The starting design was a 122-residue nanobody directed against a carrier domain-containing protein from Actinomycetes. It lay across the target's helices, using its framework as well as its three binding loops, CDR1 to CDR3. All structures and binding outcomes described here were computed rather than measured.

Target sequence: MNTVDEFVELVSDELGLPLAPDDLRLTFDQLPGWNSVQLLTLMVALERSTARRVRMTDVLTATSLYEIYALVSDSEAAPLPRRAER

Starting design: QVQLVESGGGLVQAGGSLRLSCAASGRIFSNTVLAWFRRAPGKEREFVAAIIVGDGNTYYTDSVKGRFTISRDHAKNTVSLQMNSLRPEDTAVYYCAAIYDESGTSRYKVSWGQGTRVTVSA

Folding the sequences together gives this model.
Amino acid sequence: MNTVDEFVELVSDELGLPLAPDDLRLTFDQLPGWNSVQLLTLMVALERSTARRVRMTDVLTATSLYEIYALVSDSEAAPLPRRAER
Amino acid sequence: QVQLVESGGGLVQAGGSLRLSCAASGRIFSNTVLAWFRRAPGKEREFVAAIIVGDGNTYYTDSVKGRFTISRDHAKNTVSLQMNSLRPEDTAVYYCAAIYDESGTSRYKVSWGQGTRVTVSA
Repeated sequence: MNTVDEFVELVSDELGLPLAPDDLRLTFDQLPGWNSVQLLTLMVALERSTARRVRMTDVLTATSLYEIYALVSDSEAAPLPRRAER
Repeated sequence: QVQLVESGGGLVQAGGSLRLSCAASGRIFSNTVLAWFRRAPGKEREFVAAIIVGDGNTYYTDSVKGRFTISRDHAKNTVSLQMNSLRPEDTAVYYCAAIYDESGTSRYKVSWGQGTRVTVSA
């Protein structure tokens, strides 16, 4: 259990939506209460949390939260000499 | 669908100001987001600023906070970007964008304008 649960928690907290990990695979048209305001709000939050590593135009073209999670996960895979928390 | 036309770009000295305008036509809903993006030479488009039509909440990328102001004129269906204290790194083509749900389907569409060039000389 790792980055998926953290992503769900971030999105739930930022948007005030009750989300479960299984909801990530719903397309936005299947996800109740989702609209462009929620998309923008998440986009802005991710820009800050990922230090602008995620391309915002890719976020805008996503069709599900899972696609956005994949963008975030890829951006955080950048190598560092040491992974240990300081 | 939404059509967007930018204007107001040009050449300006560092430290100067410009005001960009974007005329929006077509259906605009309260949850439509009007935004500015920019593309510097050799870079990808990046987010600059956004305003939500219905509540007027605004968002900015960190590098422009305190220098740029996004605003909307309801009567003219325009969104503007006031750019102050301009720096050479603000040089880019600036694009107006609208993010909206088409026809109540919950599908998102992004409409882009043609872009307006801003050049900030040292």

Residues are numbered sequentially along each chain, not by an antibody scheme. The binder's Val33, Ala50, Ile52 and Tyr59 gathered around target Leu40, while its Phe37, Phe47 and Ile99 covered target Met43, Val44 and Leu60. Binder Glu44, Glu46 and Asp62 formed salt bridges with target Arg55, Arg52 and Arg48, respectively. From CDR3, Tyr108 reached target Phe28, Leu39 and the stretch from Trp34 to Ser36.

## Candidate 1: Phe29→Ser + Val33→Ile

Phe29→Ser + Val33→Ile was predicted to leave binding about as it was, and the starting design was retained. Binder position 29 had no lasting contact with the target in either form. Isoleucine at 33 rested against target Ser36 and Leu40 just as valine had, so its extra carbon apparently found nothing new to cover.

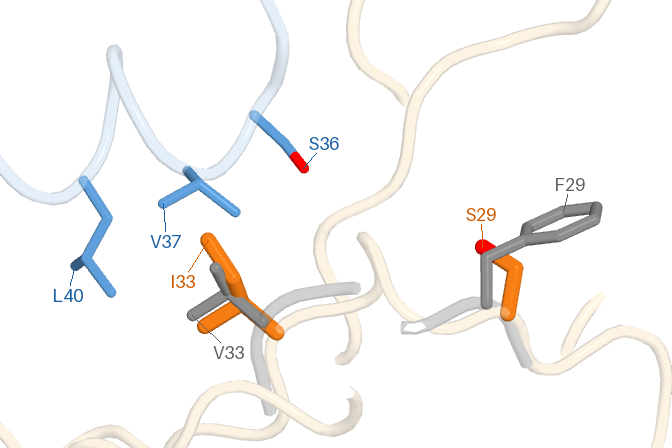
Val33→Ile + Phe29→Ser with target Ser36, Val37 and Leu40; old side chains are gray, new ones orange and target residues blue. Throughout, dashed lines are the polar contacts of just the one model drawn; the discussion ignores those that don't recur across predictions.

## Candidate 2: Ile52→Phe

Ile52→Phe probably loosened binding, according to the prediction, and was set aside. The CDR2 isoleucine had lain against target Val37 and Leu40, whereas with phenylalanine the binder could not be placed reliably. A rigid ring may fit this aliphatic patch poorly, although there were no dependable new contacts to confirm it.

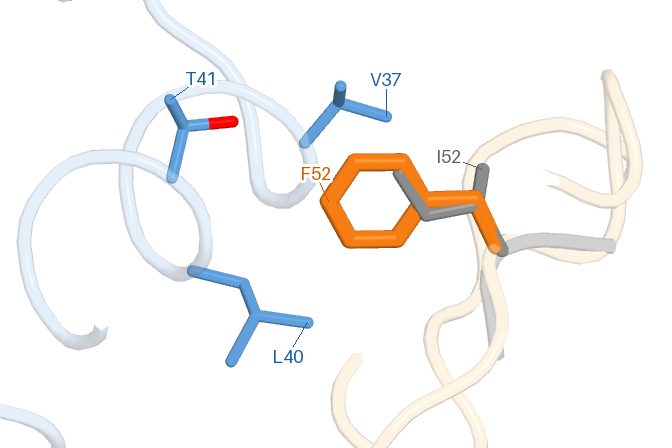
Ile52→Phe with target Val37, Leu40 and Thr41.

## Candidate 3: Ser103→Pro

Ser103→Pro made the nanobody superior in predicted binding and was carried forward. Neither residue touched the target steadily, so direct contacts did not explain the gain. Proline restricts the backbone and may have favored a useful shape of CDR3.

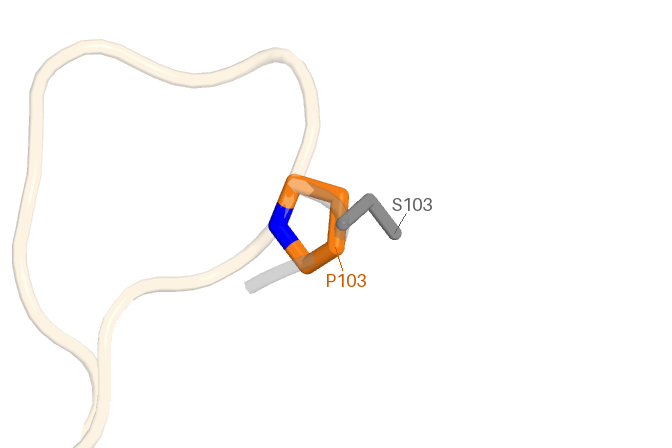
Ser103→Pro, with no target residue near enough to be drawn.

## Candidate 4: Val33→Arg

Computed affinity after Val33→Arg turned out far lower than that of the best design so far. Valine had sat against target Ser36 and Leu40; arginine yielded no trustworthy arrangement of the complex. A site that accepted valine and isoleucine was probably too confined or too nonpolar for a long, charged side chain.

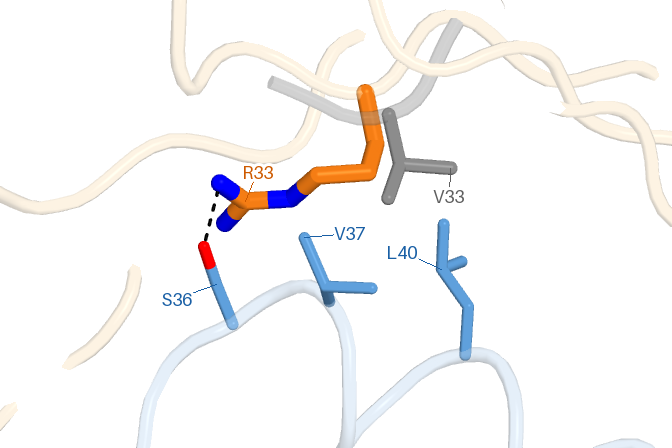
Val33→Arg with target Ser36, Val37 and Leu40.

## Candidate 5: Tyr108→Gln

The Tyr108→Gln variant was kept, with a large gain in predicted binding. In the Pro103 design, this CDR3 tyrosine had contacted only target Phe28 and Leu39, without the hydrogen bonds it made at the start. Glutamine hydrogen-bonded to target Trp34 and nestled against Asn35, Ser36 and Leu39.

The neighboring contacts shifted too. Binder Tyr100 and Asp101 gained backbone hydrogen bonds to target Ser36, while binder Asn31 lost its own, and binder Ser106 met target Thr27. The slimmer, polar side chain plausibly let CDR3 settle more closely against the start of the target helix.

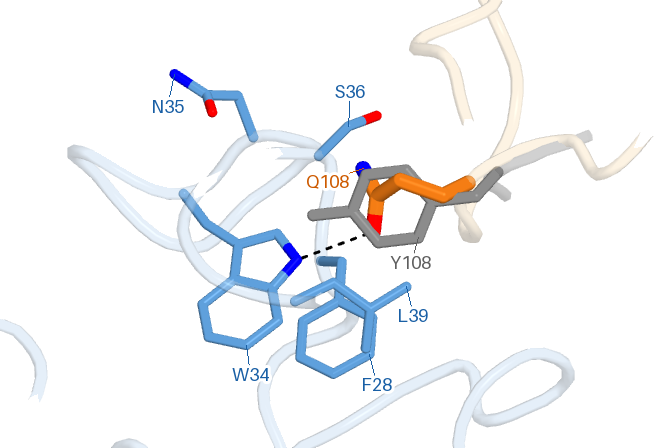
Tyr108→Gln with target Phe28, Trp34, Asn35, Ser36 and Leu39.

## Candidate 6: Asp101→Leu + Gln108→Leu

Once Asp101→Leu + Gln108→Leu was introduced, the modelled interaction was severely undermined. Binder Asp101 had touched target Asn35 and hydrogen-bonded with target Ser36, but Leu101 held no steady contact. Leu108 kept glutamine's packing partners without the hydrogen bond to target Trp34. The backbone bonds from binder Tyr100 to target Ser36 and from binder Ser106 to target Phe28 also disappeared. Losing this polar network was the likely cost, though the two changes could not be weighed separately.

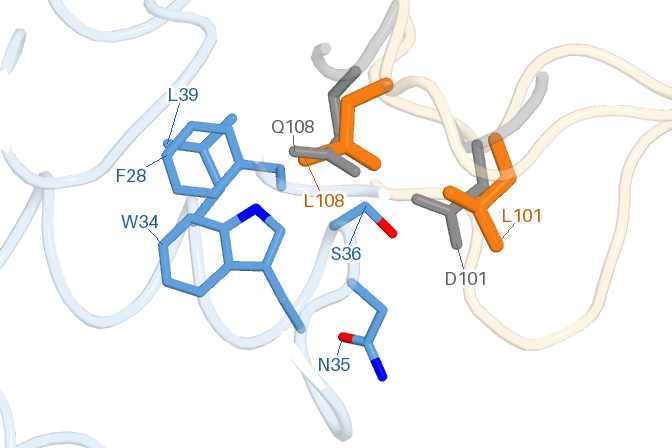
Gln108→Leu + Asp101→Leu with target Phe28, Trp34, Asn35, Ser36 and Leu39.

## Candidate 7: Asn57→Ser + Gln108→Pro

Asn57→Ser + Gln108→Pro was predicted to weaken binding and was not adopted. Position 57 in CDR2 had no persistent target contact before or after. Pro108 still lay against target Trp34, Asn35, Ser36 and Leu39, but its side chain could not hydrogen-bond. Binder Ser106 lost its hold on target Thr27 and Phe28, although binder Thr105 gained a hydrogen bond to target Asp29. Proline seemed the likelier cause but was not tested alone.

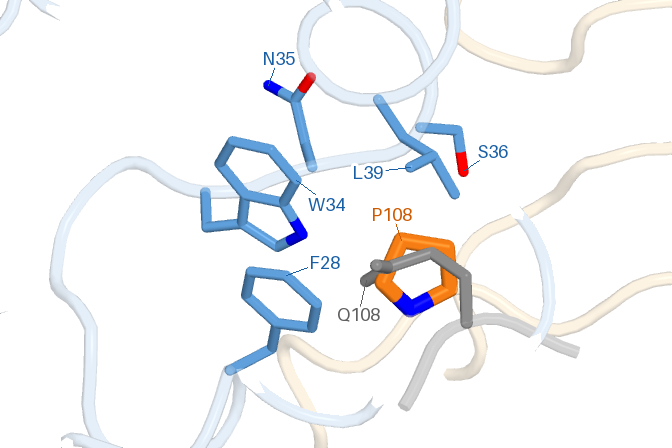
Gln108→Pro with target Phe28, Trp34, Asn35, Ser36 and Leu39.

## Candidate 8: Thr105→Ser + Arg107→Asn

Thr105→Ser + Arg107→Asn was computed to bind more tightly than the best design so far, and both CDR3 changes were carried forward. Serine at 105, like threonine, only grazed target Asp29. Asn107 preserved arginine's contact with target Thr63 and added a hydrogen bond to the backbone of target Thr61. Binder Ser106 also gained a main-chain hydrogen bond with target Asp29, and binder Asn31 came against target Asn35. Together, the smaller side chains may have aligned the loop better with the target backbone.

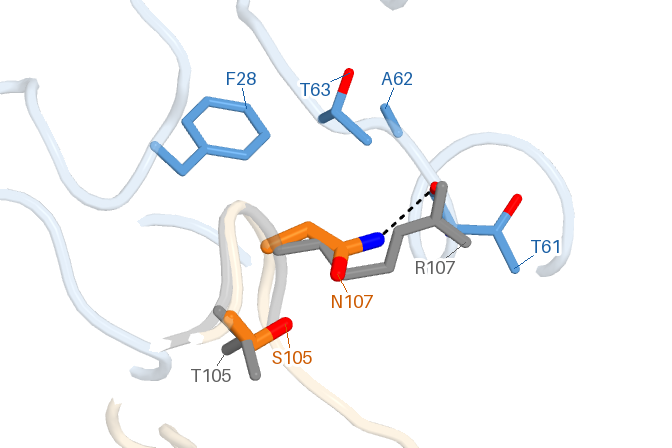
Arg107→Asn + Thr105→Ser with target Phe28, Thr61, Ala62 and Thr63.

## Candidate 9: Ala50→Val

In predicted binding, Ala50→Val left the nanobody far inferior to the best design so far. Both residues met target Leu40 from CDR2. Elsewhere, binder Val33 gained contact with target Val37, but binder Asn31 parted from target Asn35, and binder Ser106 from target Thr27 and Phe28. The added methyl groups may have acted as a wedge, shifting the binder enough to disturb its other loops.

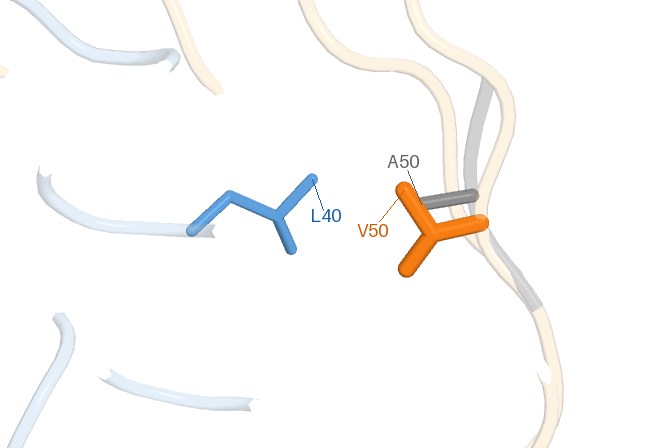
Ala50→Val with target Leu40.

## Candidate 10: Ile52→Ser + Asp101→Glu

Predicted affinity following Ile52→Ser + Asp101→Glu came out far lower, and the pair was discarded. Isoleucine had covered target Val37 and Leu40, whereas serine merely brushed Val37. Glu101 still touched target Asn35 and hydrogen-bonded to target Ser36, but no longer through its own backbone. Binder Ser106 again separated from target Thr27 and Phe28. Lost hydrophobic cover, the longer acidic side chain, or both could have been responsible.

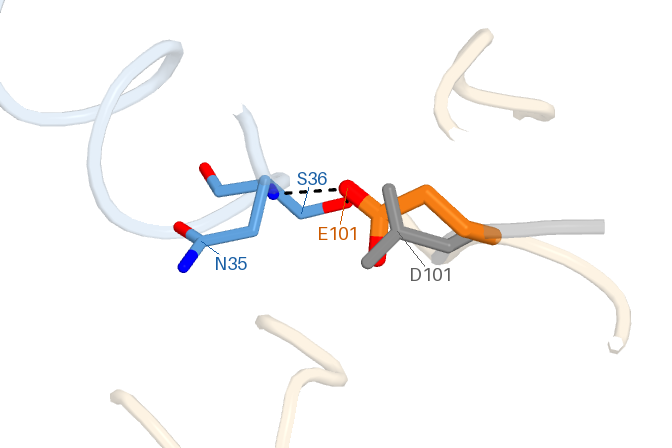
Asp101→Glu with target Asn35 and Ser36.

## Candidate 11: Ser106→Leu

The Ser106→Leu variant brought no clear gain or loss in modelled binding, so serine stayed. Leucine preserved the contact with target Thr27 and the main-chain hydrogen bonds with target Phe28 and Asp29. This CDR3 position worked largely through its backbone, which probably explained the tolerance.

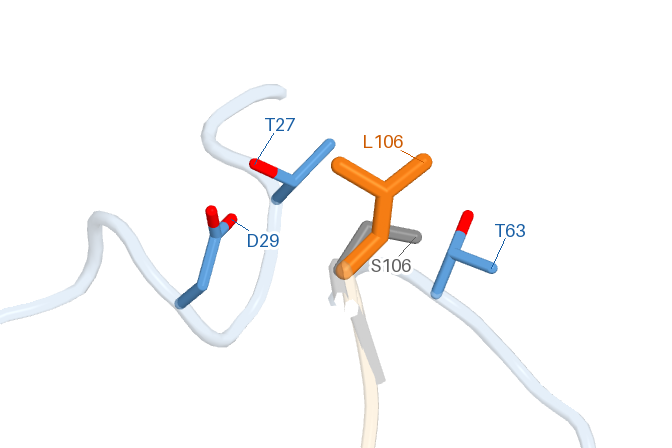
Ser106→Leu with target Thr27, Asp29 and Thr63.

## Candidate 12: Ser106→Arg + Asn107→Asp

With Ser106→Arg + Asn107→Asp in place, the predicted interaction was weakened. Arg106 spread over target Phe28, Asp29, Leu31 and Trp34 and hydrogen-bonded to Asp29, but the earlier backbone-to-backbone pairing was gone. Asp107 gave up asparagine's contacts with target Thr61 and Thr63 and sat near the negative charge of target Asp29. Repulsion and lost pairing may both have contributed.

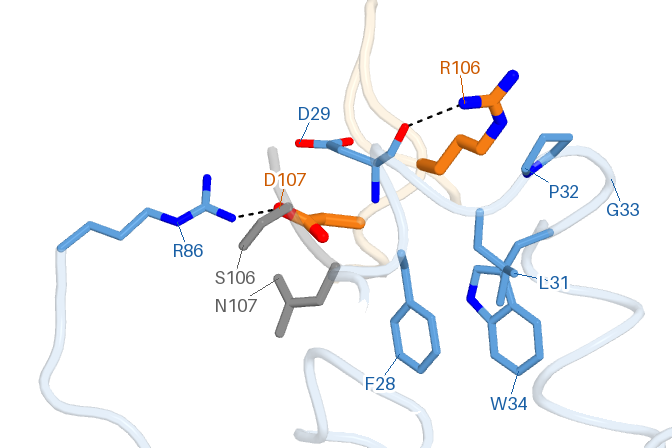
Ser106→Arg + Asn107→Asp, with the old binder laid onto the new pose, near target residues including Phe28, Asp29, Leu31 and Trp34.

## Candidate 13: Asn31→Trp

Asn31→Trp was predicted to weaken binding greatly. The CDR1 asparagine had rested on target Asn35, while tryptophan only skimmed target Ser36 and Val37. Binder Ser106 found other hydrogen bonds but lost its contact with target Thr27 and its backbone pairing with target Phe28 and Asp29. The bulky ring seemingly disturbed the seating of CDR3 while supplying little packing of its own.

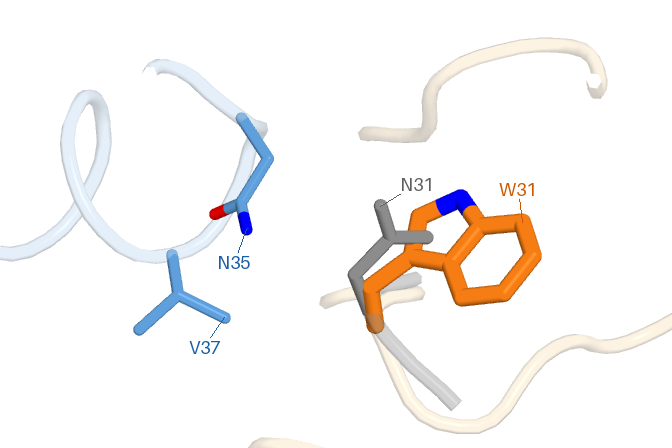
Asn31→Trp with target Asn35 and Val37.

## Candidate 14: Val110→Ile

Val110→Ile was practically indistinguishable from the best design so far in computed binding, and valine was retained. Either CDR3 side chain leaned on target Leu60, so the larger one gained no new partner. Binder Phe37 lost contact with target Met43 at no evident cost.

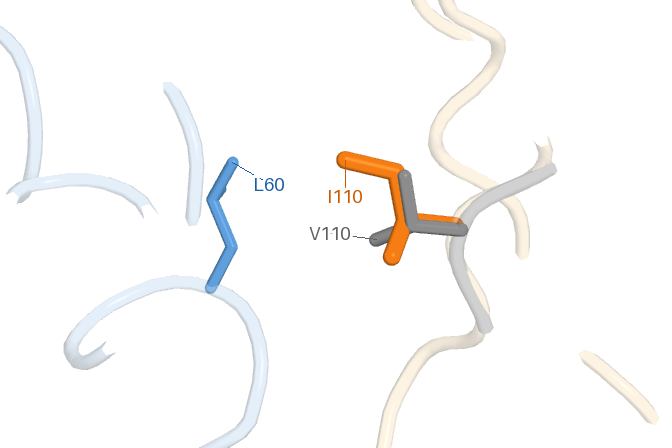
Val110→Ile with target Leu60.

## Candidate 15: Ser105→Asn + Gln108→His

Ser105→Asn + Gln108→His gave a binder predicted to be inferior to the best design so far. Binder position 105 remained at the fringe of target Asp29. His108 touched target Phe28 and Leu39 and hydrogen-bonded to the backbone of target Leu60, abandoning glutamine's contacts with target Trp34, Asn35 and Ser36. The salt bridge from binder Asp62 to target Arg48 was also lost. Histidine may have pointed its polar group in a less useful direction, though its effect was not isolated.

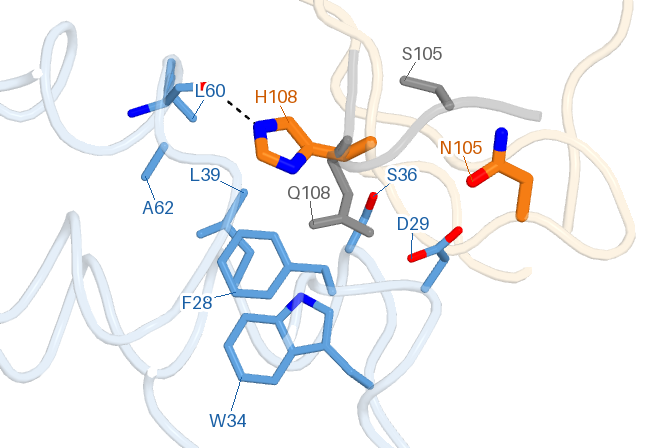
Gln108→His + Ser105→Asn with target residues including Phe28, Asp29, Trp34, Leu39 and Leu60.

## Candidate 16: Gln108→Phe

Modelled affinity after Gln108→Phe was far lower, so glutamine stayed. Phenylalanine contacted target Phe28, Trp34, Asn35, Ser36 and Leu39 but could not hydrogen-bond to Trp34. Binder Ser106 also lost its backbone pairing with target Phe28 and Asp29. Broad aromatic contact was apparently a poor substitute for a slender amide that allowed the surrounding hydrogen bonds to form.

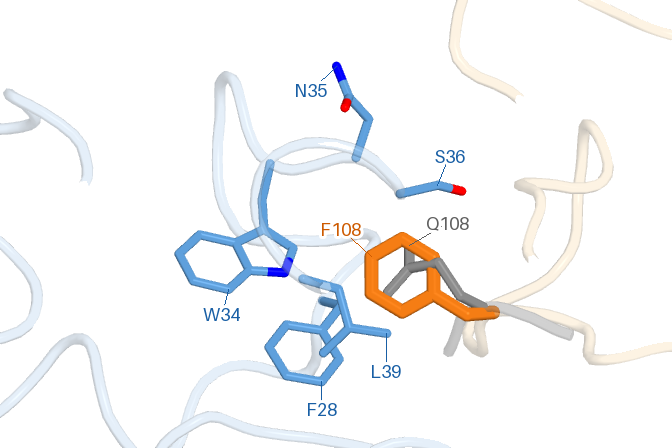
Gln108→Phe with target Phe28, Trp34, Asn35, Ser36 and Leu39.

## The resulting design

The best design overall was candidate 8, carrying Ser103→Pro + Thr105→Ser + Arg107→Asn + Tyr108→Gln. It was predicted to bind far better than the starting design, and its interface was modelled with confidence.

Final sequence: QVQLVESGGGLVQAGGSLRLSCAASGRIFSNTVLAWFRRAPGKEREFVAAIIVGDGNTYYTDSVKGRFTISRDHAKNTVSLQMNSLRPEDTAVYYCAAIYDEPGSSNQKVSWGQGTRVTVSA

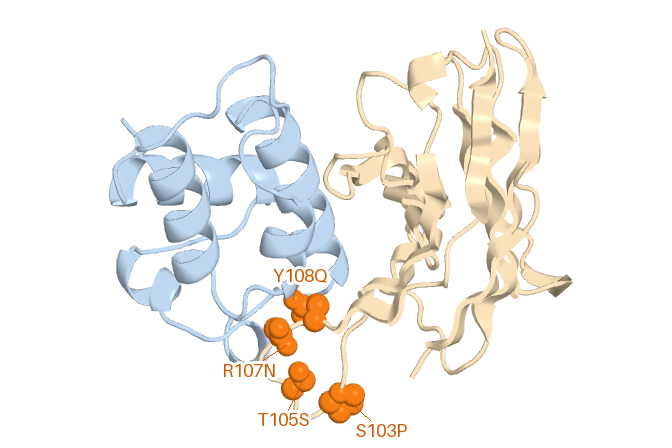
The whole final complex, with the target pale blue, the binder pale orange and the side chains that differ from the start as orange spheres.

The predictions favored a binder with closely fitted hydrophobic residues around target Val37 and Leu40: valine or isoleucine at 33, alanine at 50 and isoleucine at 52. Binder Phe37, Phe47, Tyr59 and Ile99 extended this surface, and acidic framework residues paired with target arginines, although none of these was varied.

In CDR3, the predictions favored proline at 103 and well-placed hydrogen bonds: Asp101 to target Ser36, Asn107 to target Thr61, Gln108 to target Trp34, and the backbone of residue 106 to target Phe28 and Asp29. They argued against tryptophan at binder position 31, arginine at 33, extra bulk at 50 or 52, and aromatic rings at 108. On the weaker evidence of paired changes, they also disfavored replacing the binder's Asp101, shrinking its Ile52, putting leucine or proline at 108, or placing an acid at 107 beside target Asp29.